Side-chain swaps in a nanobody against a DUF86 domain-containing protein

The site on this DUF86 domain-containing protein presents a chemically mixed surface. Its helices place leucine and isoleucine beside a lysine and acidic side chains, and a neighbouring loop exposes its backbone. A binder has to cover the nonpolar parts without leaving the polar groups cut off from both water and hydrogen-bond partners.

Target sequence: MSERGDVPALKDIVEAINRVQRYIGTMGLSEFLENTEKQDAVARNLGVIGEAVKKISPEFRRKHSEIEWTQMAGFRDKIVHDYYGVNLKILWDVILEKLPGLKDQVTTLLDEAAD

Starting nanobody: EVQLVESGGGLVQPGGSLRLSCAASGFDIDFYFMSWVRQAPGKGLEWIGRILTTGSVNYNPSLKSLVTISRDNSKNTLYLQMNSLRAEDTATYYCARDRTIGPTNPLEALEYWGQGTTVTVSS

A model of the two together, with the target as the first chain:
Amino acid sequence: MSERGDVPALKDIVEAINRVQRYIGTMGLSEFLENTEKQDAVARNLGVIGEAVKKISPEFRRKHSEIEWTQMAGFRDKIVHDYYGVNLKILWDVILEKLPGLKDQVTTLLDEAAD
Amino acid sequence: EVQLVESGGGLVQPGGSLRLSCAASGFDIDFYFMSWVRQAPGKGLEWIGRILTTGSVNYNPSLKSLVTISRDNSKNTLYLQMNSLRAEDTATYYCARDRTIGPTNPLEALEYWGQGTTVTVSS
Repeated sequence: MSERGDVPALKDIVEAINRVQRYIGTMGLSEFLENTEKQDAVARNLGVIGEAVKKISPEFRRKHSEIEWTQMAGFRDKIVHDYYGVNLKILWDVILEKLPGLKDQVTTLLDEAAD
Repeated sequence: EVQLVESGGGLVQPGGSLRLSCAASGFDIDFYFMSWVRQAPGKGLEWIGRILTTGSVNYNPSLKSLVTISRDNSKNTLYLQMNSLRAEDTATYYCARDRTIGPTNPLEALEYWGQGTTVTVSS
């Protein structure tokens, strides 16, 4: 039952990742650096991911320790700091390197919870 | 006119070390992920690792202890340092521009490849 109570937060994570991937599309880093609207939209959704992780029960997170929950929860702090500190390459690297794997992991958990 | 040219290959004795270079033109390497890949004779492609725009490196776990990827942005050049070479490290080594969006096999994310440089490890 605690797993079903965590489902809304897991869904928020996947949806936020989907939004980020749609916003980036096929653009490169040069284009992203010049597009403040995309930067703001991405930063907002990475914040949504961090908040959603904090809503997931500690028991559920311990059960699925293969997922880097702490790193995911820290997206907001890292993104807010780097966004205002103008290091957009860290944001870009997170989007391209971390999000696809995290989406796959969380999607698997959602599929298992539906069973 | 994106170009990547690998160099530094050659014959080396077992236990030896070698540094490969990949000179890039037509783009700035610090704005892209860059990868090294190798292909041993008669074998498939093996992804070695990628350097991210921040300079962080992700390695193929099976090769992590053998290689170091670095770059010099002022020379627009990517490097692969290989140590303690063995006969099984004989291969053609390629650099490639890497642009990963979504979950993919690392090899599927590679665009614009160099022609390769051959390393032969033999006594």

At the start, the binder's CDR2 residues Thr53 and Thr54 hydrogen-bond to target Asp93, Leu52 lies against Asp93 and Glu97, and Asn58 hydrogen-bonds to Glu97. In CDR1, Asp30 pairs with target Lys89, Phe31 covers the patch around target Leu29, and Phe33 spans target Asp93, Leu96 and Glu97. CDR3 touches target Leu96 and Pro100. All structures and changes in binding are computed predictions, not laboratory measurements. Each mutant is built on and compared with the current lead, the best design up to that point.

Mutant 1. Histidine in place of Thr54, with tyrosine in place of Ile101, comes out level with the starting design in the prediction. His54 keeps the threonine's hydrogen bonds to target Asp93 and its packing against Lys89 and Ile90. Tyr101 still touches target Leu96 and also reaches Pro100, but the pair brings no net gain and is not kept.

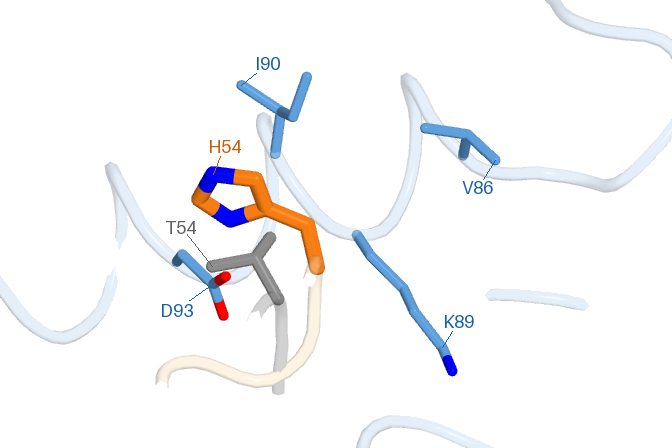
Histidine in place of Thr54 near target Lys89, Ile90 and Asp93, with the old side chain gray, the new one orange and target residues blue. The close-ups each come from a single predicted structure, whose polar contacts are dashed; some don't hold up in repeat predictions, and the text doesn't count them.

Mutant 2. Valine in place of Gly102 is expected neither to help nor to hurt. This CDR3 glycine only grazes target Pro100, and valine merely brushes Leu96 and Pro100, while binder Pro103 loses its contact with that proline. The added nonpolar bulk appears to find little to cover, and the starting design remains the current lead.

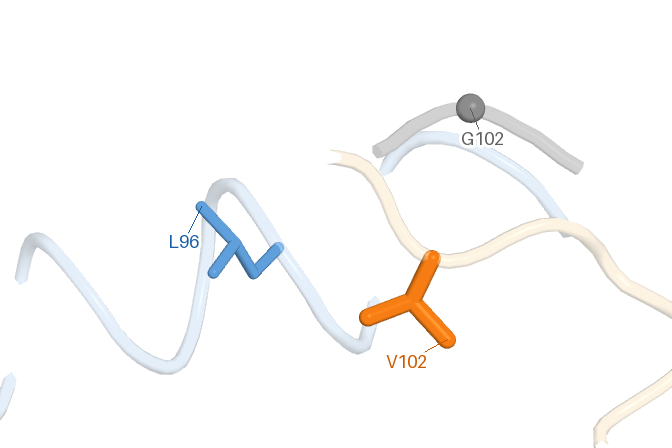
Valine in place of Gly102 near target Leu96, with the old binder laid onto the new pose.

Mutant 3. Arginine in place of Asn58, with threonine in place of Pro103, comes out ahead in the prediction. The neutral hydrogen bond from position 58 to target Glu97 becomes a salt bridge with added packing, while binder Leu52 gives up its contact with that glutamate. Thr103 makes less contact with target Pro100 than proline does. Elsewhere in CDR3, Arg99 gains contacts with target Gly25 and Thr26, and Thr100 bonds to the backbone of target Leu96. The charge pair is a plausible source of the gain, although the swaps are not separated here. Both are carried forward.

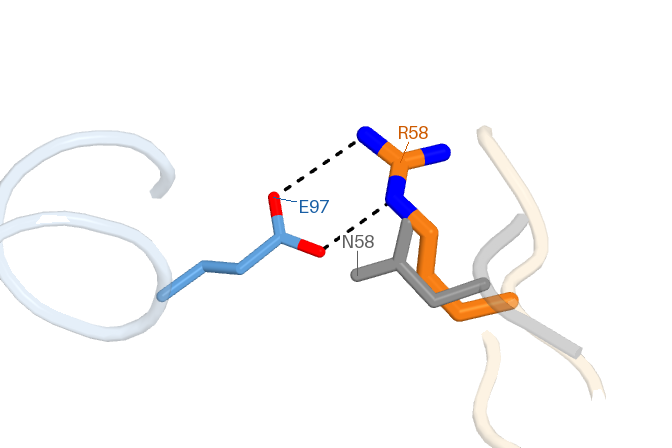
Arginine in place of Asn58 beside target Glu97.

Mutant 4. With methionine in place of Phe31 and glutamine in place of Thr53, the nanobody is expected to be a far weaker binder. In the current lead, Phe31 covers target Leu29, Ser30 and Leu33, and Thr53 sits against target Leu29 and Lys89 while hydrogen-bonding to Asp93. The mutant cannot be placed reliably, so its contacts are unknown. Glutamine may be too long for the threonine's niche, but either swap could be responsible.

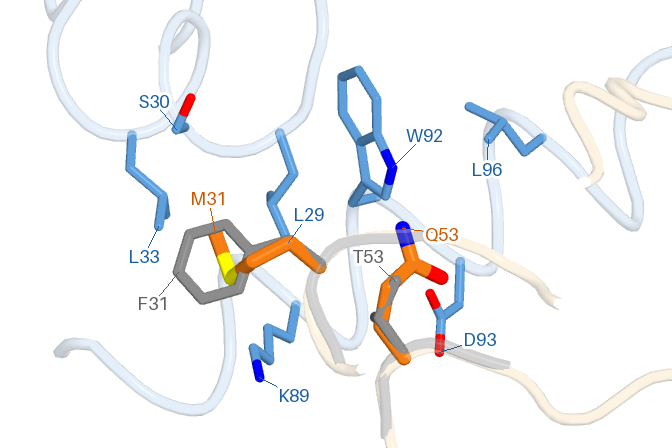
Glutamine in place of Thr53 and methionine in place of Phe31, laid onto the earlier pose near target Leu29, Ser30, Lys89 and Asp93.

Mutant 5. Tyrosine in place of Arg99 is superior by the score and joins the current lead. Like arginine, it hydrogen-bonds to the backbone of target Gly25 and Met27 and rests against Thr26, but it also packs against target Leu96. Tyrosine seems to suit this boundary between loop and helix by offering a hydroxyl to the backbone and a ring to the leucine.

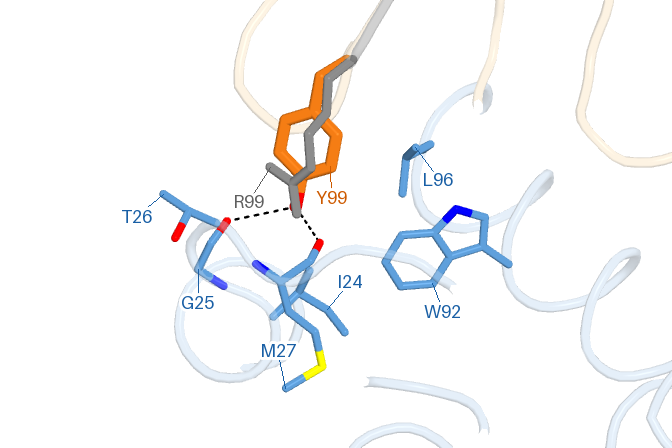
Tyrosine in place of Arg99 among target Gly25, Thr26, Met27 and Leu96.

Mutant 6. Phenylalanine in place of Tyr99 is expected to hurt. The ring still meets target Thr26 and Leu96, but the hydrogen bonds to Gly25 and Met27 disappear. Because the swap removes only the hydroxyl, it suggests that these bonds contribute beyond what the ring provides. Tyr99 stays.

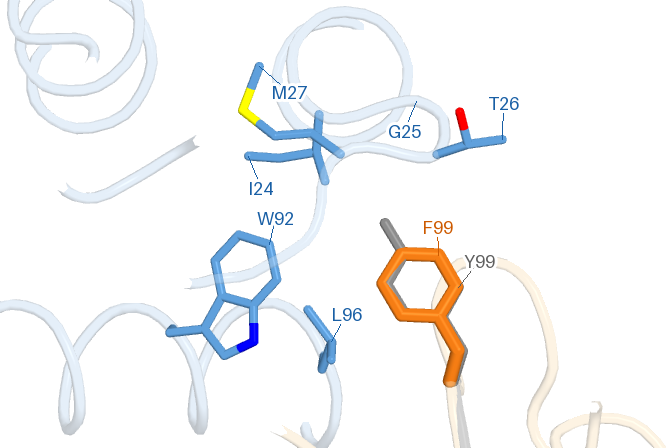
Phenylalanine in place of Tyr99 among target Gly25, Thr26, Met27 and Leu96.

Mutant 7. Phenylalanine in place of Tyr32 leaves the prediction essentially unchanged and is not adopted. Neither residue makes steady contact with the target from this CDR1 position. The same chemical change as in mutant 6 probably costs little here because this hydroxyl has no target partner.

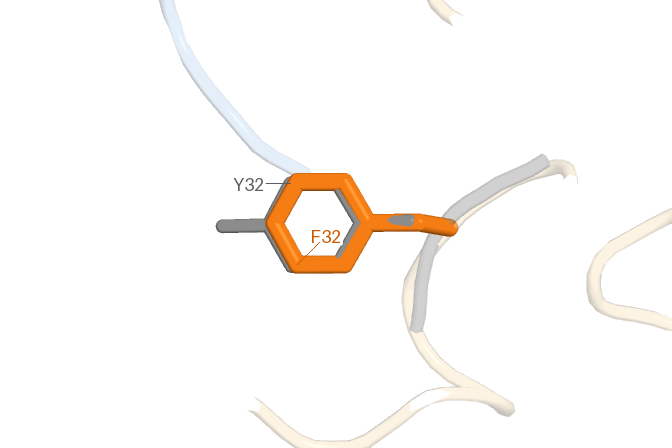
Phenylalanine in place of Tyr32, with no target residue close enough to be drawn.

Mutant 8. Tryptophan in place of Phe33, with glycine in place of Thr100, comes out far behind in the prediction. Trp33 keeps the packing against target Asp93, Leu96 and Glu97 and adds a hydrogen bond to Asp93, whereas Gly100 loses the bond to the Leu96 backbone. CDR1 gains contacts with target Gly28 and Leu29 but sheds others with Leu33 and Lys89. Glycine may loosen CDR3, or the larger ring may disturb the fit; the contacts alone do not explain so large a drop.

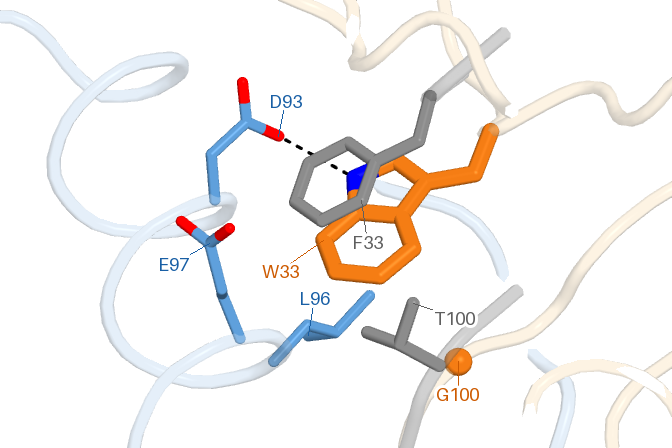
Tryptophan in place of Phe33 and glycine in place of Thr100 near target Asp93, Leu96 and Glu97.

Mutant 9. Lysine in place of Leu52 is far inferior by the score. Leucine lies against target Asp93, whereas lysine leaves it to form a salt bridge with Glu97, and binder Arg58 loses its packing on that glutamate. A second positive charge for an acid that is already paired seems a poor exchange for the leucine's fit.

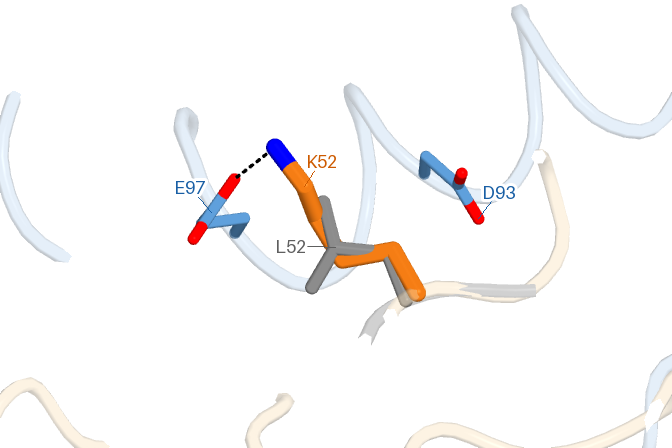
Lysine in place of Leu52 beside target Asp93 and Glu97.

Mutant 10. Glutamate in place of Asp30, with asparagine in place of Arg58, is expected to give a weaker binder. Glu30 keeps the salt bridge to target Lys89 but not the backbone hydrogen bond, and binder Phe31 slips off target Ser30 and Leu33. Asn58 returns to a simple hydrogen bond with target Glu97. The result is consistent with a useful role for Arg58, although the CDR1 losses could also account for it.

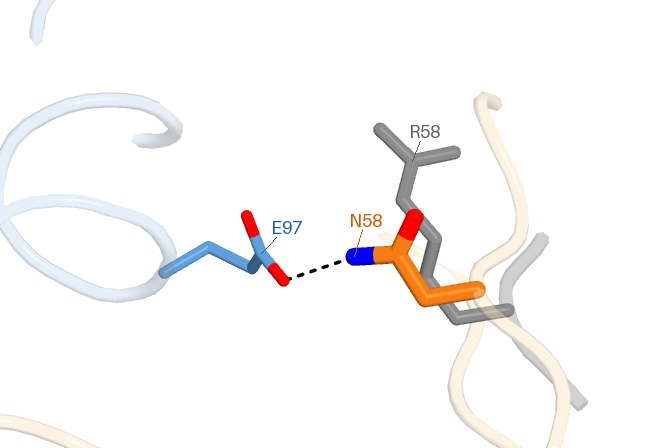
Asparagine in place of Arg58 beside target Glu97.

Mutant 11. Tyrosine in place of Leu52 is expected to hurt badly. No dependable bound arrangement emerges to show what replaces the leucine's contact with target Asp93. Together with the lysine result, this suggests that the position suits a compact nonpolar side chain better than a longer one with a polar tip.

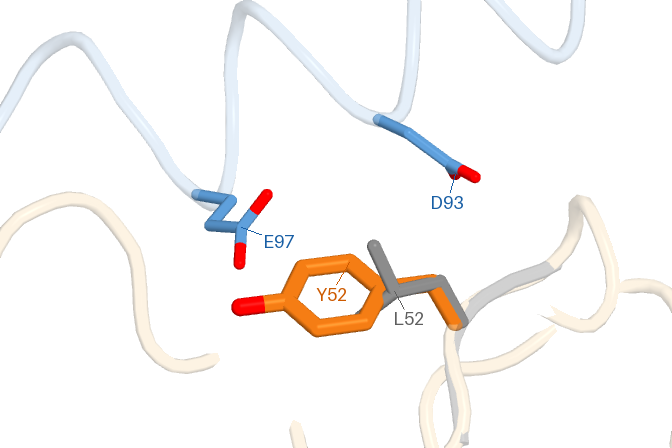
Tyrosine in place of Leu52, laid onto the earlier pose beside target Asp93 and Glu97.

Mutant 12. Asparagine in place of Phe33 and lysine in place of Thr54 put the design far behind in the prediction, with its position on the target uncertain. The swaps remove both the ring covering target Asp93, Leu96 and Glu97 and a hydroxyl that bonds to Asp93. Lysine would also bring a positive charge close to target Lys89. Any of these changes could contribute.

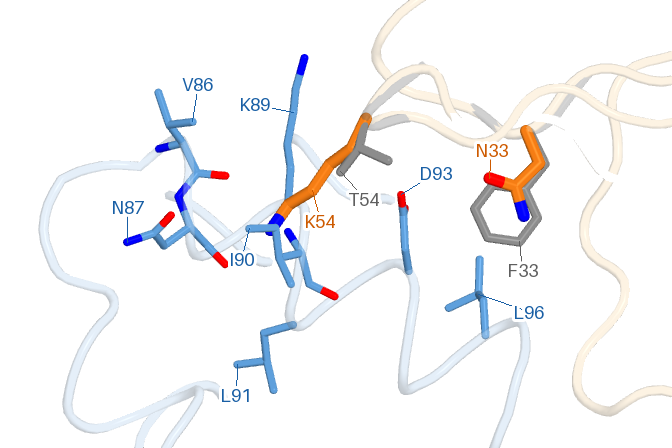
Lysine in place of Thr54 and asparagine in place of Phe33, laid onto the earlier pose near target Lys89, Ile90, Asp93 and Leu96.

Mutant 13. Lysine in place of Leu52, now with aspartate in place of Thr54, is far inferior by the score and yields no trustworthy complex. Both original residues contact target Asp93, and aspartate would face it with a like charge where threonine offers a hydrogen bond. Since Lys52 alone is already very costly, the aspartate's share is unknown.

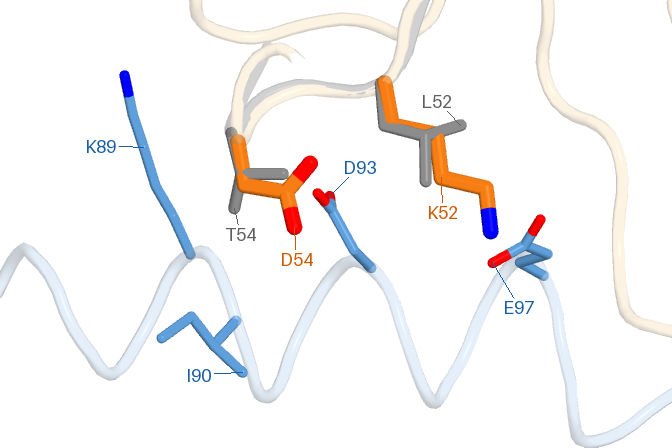
Aspartate in place of Thr54 and lysine in place of Leu52, laid onto the earlier pose near target Lys89, Ile90, Asp93 and Glu97.

Mutant 14. Histidine in place of Phe31, with alanine in place of Thr100, roughly ties with the current lead by the score. His31 stays against target Leu29, loses Leu33 and Lys89, and turns the contact with Ser30 into a hydrogen bond. Ala100 makes the opposite trade, from a backbone hydrogen bond to packing on target Leu96. Neither original side chain appears indispensable, but the pair is not kept.

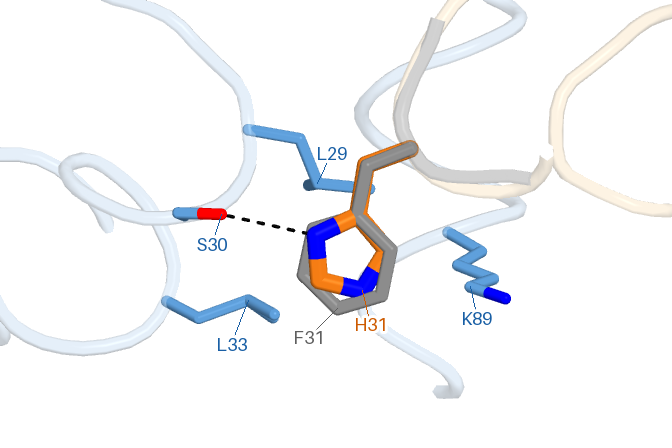
Histidine in place of Phe31 near target Leu29, Ser30, Leu33 and Lys89.

Mutant 15. With histidine in place of both Phe33 and Leu52, the nanobody is expected to be a much weaker binder, and the prediction does not settle on a reliable interface. The original side chains together form a nonpolar face against target Asp93, Leu96 and Glu97. Polar imidazole rings may fit less well and cost more to remove from water, though their separate effects are unresolved.

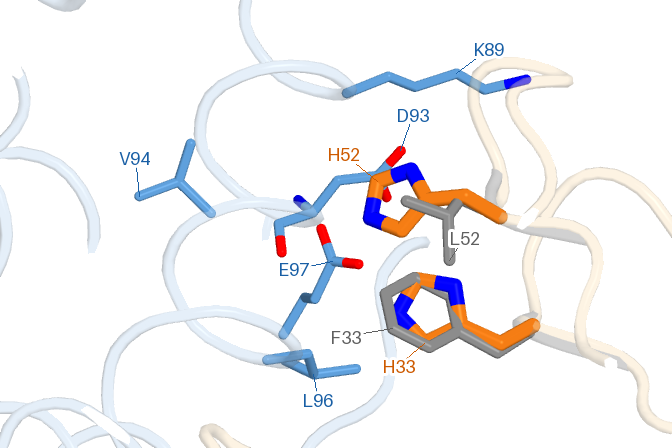
Histidine in place of Phe33 and Leu52, laid onto the earlier pose near target Asp93, Leu96 and Glu97.

Mutant 16. Methionine in place of Asp30, with tyrosine in place of Ile101, comes out far behind in the prediction, and its contacts cannot be assigned. Methionine cannot form the salt bridge to target Lys89. Tyr101 is tolerated in mutant 1, but Ile101 now lies against target Gln21 and Ile24, where a large ring may fit differently. The earlier result therefore does not place the blame on methionine.

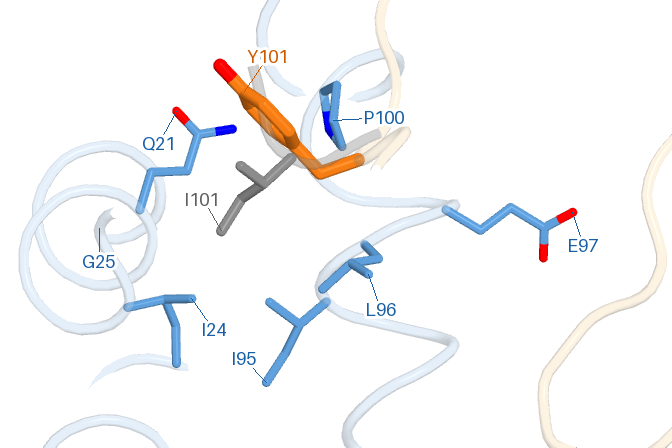
Tyrosine in place of Ile101, laid onto the earlier pose near target Gln21, Ile24, Leu96 and Pro100.

Mutant 17. Tryptophan in place of Phe33, with proline in place of Ile101, is inferior by the score. Trp33 again adds a hydrogen bond to target Asp93, but Pro101 loses the contacts with target Gln21 and Ile24. Binder Tyr99 also lets go of target Thr26 and Met27, and binder Thr100 loses its bond to target Leu96. Proline may reshape CDR3, although tryptophan could share the cost.

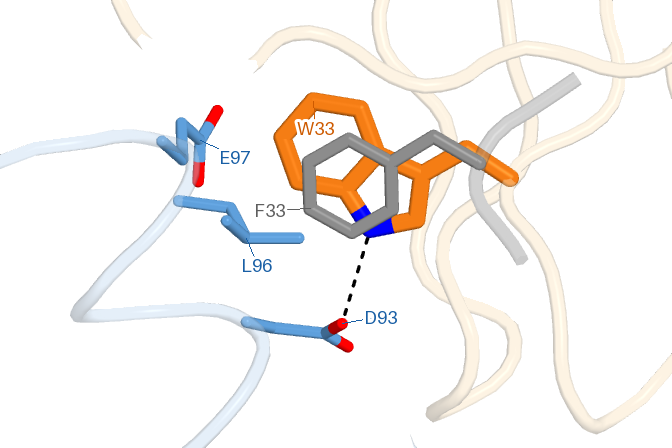
Tryptophan in place of Phe33 against target Asp93, Leu96 and Glu97.

Mutant 18. Lysine in place of Arg58 and asparagine in place of Tyr99 are together expected to hurt. Lys58 keeps the charge but scarcely reaches target Glu97, which binder Leu52 touches again. Asn99 loses the contacts with target Gly25, Thr26 and Met27 and only skims Leu96. Both replacements are shorter, so inadequate reach is a reasonable explanation.

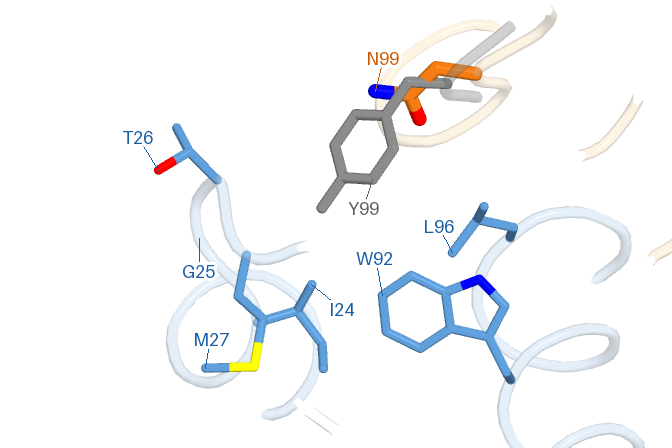
Asparagine in place of Tyr99 near target Gly25, Thr26, Met27 and Leu96.

Mutant 19. Aspartate in place of Phe31, with proline in place of Thr100, is expected to give a stronger binder, and both swaps are kept. Asp31 exchanges broad aromatic packing for a hydrogen bond to target Ser30, which it still touches, and a backbone-to-backbone bond with Leu29. Binder Pro100 packs against target Leu96 where threonine makes a hydrogen bond. Binder Tyr32 now meets target Gly28, while binder Asp30 loses its bonds to target Lys89. Aspartate often suits the start of a helix, as found here, and proline may stiffen CDR3, but neither can be credited alone.

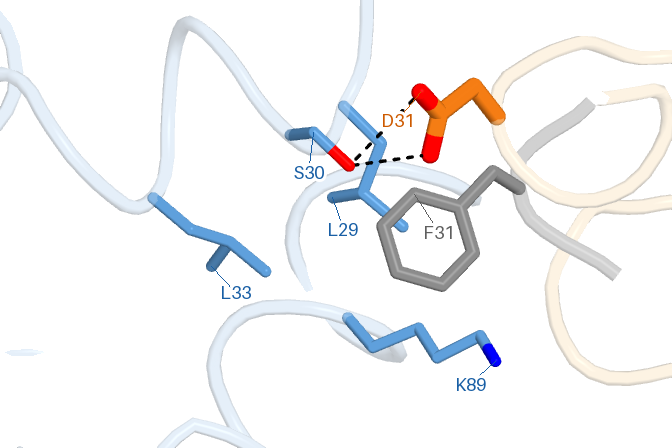
Aspartate in place of Phe31 near target Leu29, Ser30, Leu33 and Lys89.

Mutant 19 is the best design overall. It carries Asp31, Arg58, Tyr99, Pro100 and Thr103, comes out far ahead of the start in the prediction, and has a confidently modelled interface.

Final sequence: EVQLVESGGGLVQPGGSLRLSCAASGFDIDDYFMSWVRQAPGKGLEWIGRILTTGSVRYNPSLKSLVTISRDNSKNTLYLQMNSLRAEDTATYYCARDYPIGTTNPLEALEYWGQGTTVTVSS

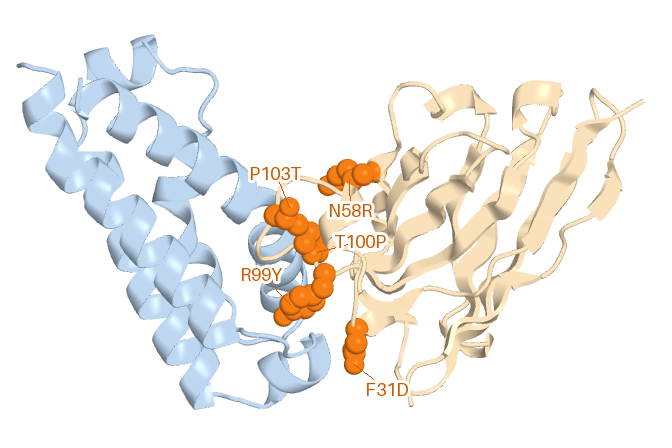
The whole final complex, with the target pale blue, the binder pale orange and the side chains that differ from the start as orange spheres.

For this target, the predictions favor a closely fitted core around target Asp93, with small hydrogen-bonding threonines at binder positions 53 and 54 and nonpolar Phe33 and Leu52 alongside. Histidine is tolerated at 54 in a mutant that preserves those bonds. Beside the core, they favor arginine at 58 reaching target Glu97 and, on the clearest single-swap evidence, tyrosine at 99 linking the target's loop backbone to Leu96. Aspartate at 31 and proline at 100 are favored as a pair, with Ile101 covering target Gln21, Ile24 and Leu96.

The predictions argue against lysine or tyrosine at binder position 52 and against removing the hydroxyl at 99. On the less certain evidence of paired swaps, they also disfavor replacing Phe33 or Thr53, placing a charge at 54, shortening 58 or 99, and introducing glycine at 100 or proline at 101. A new salt bridge or hydrogen bond does not ensure stronger predicted binding when existing packing is lost along with it.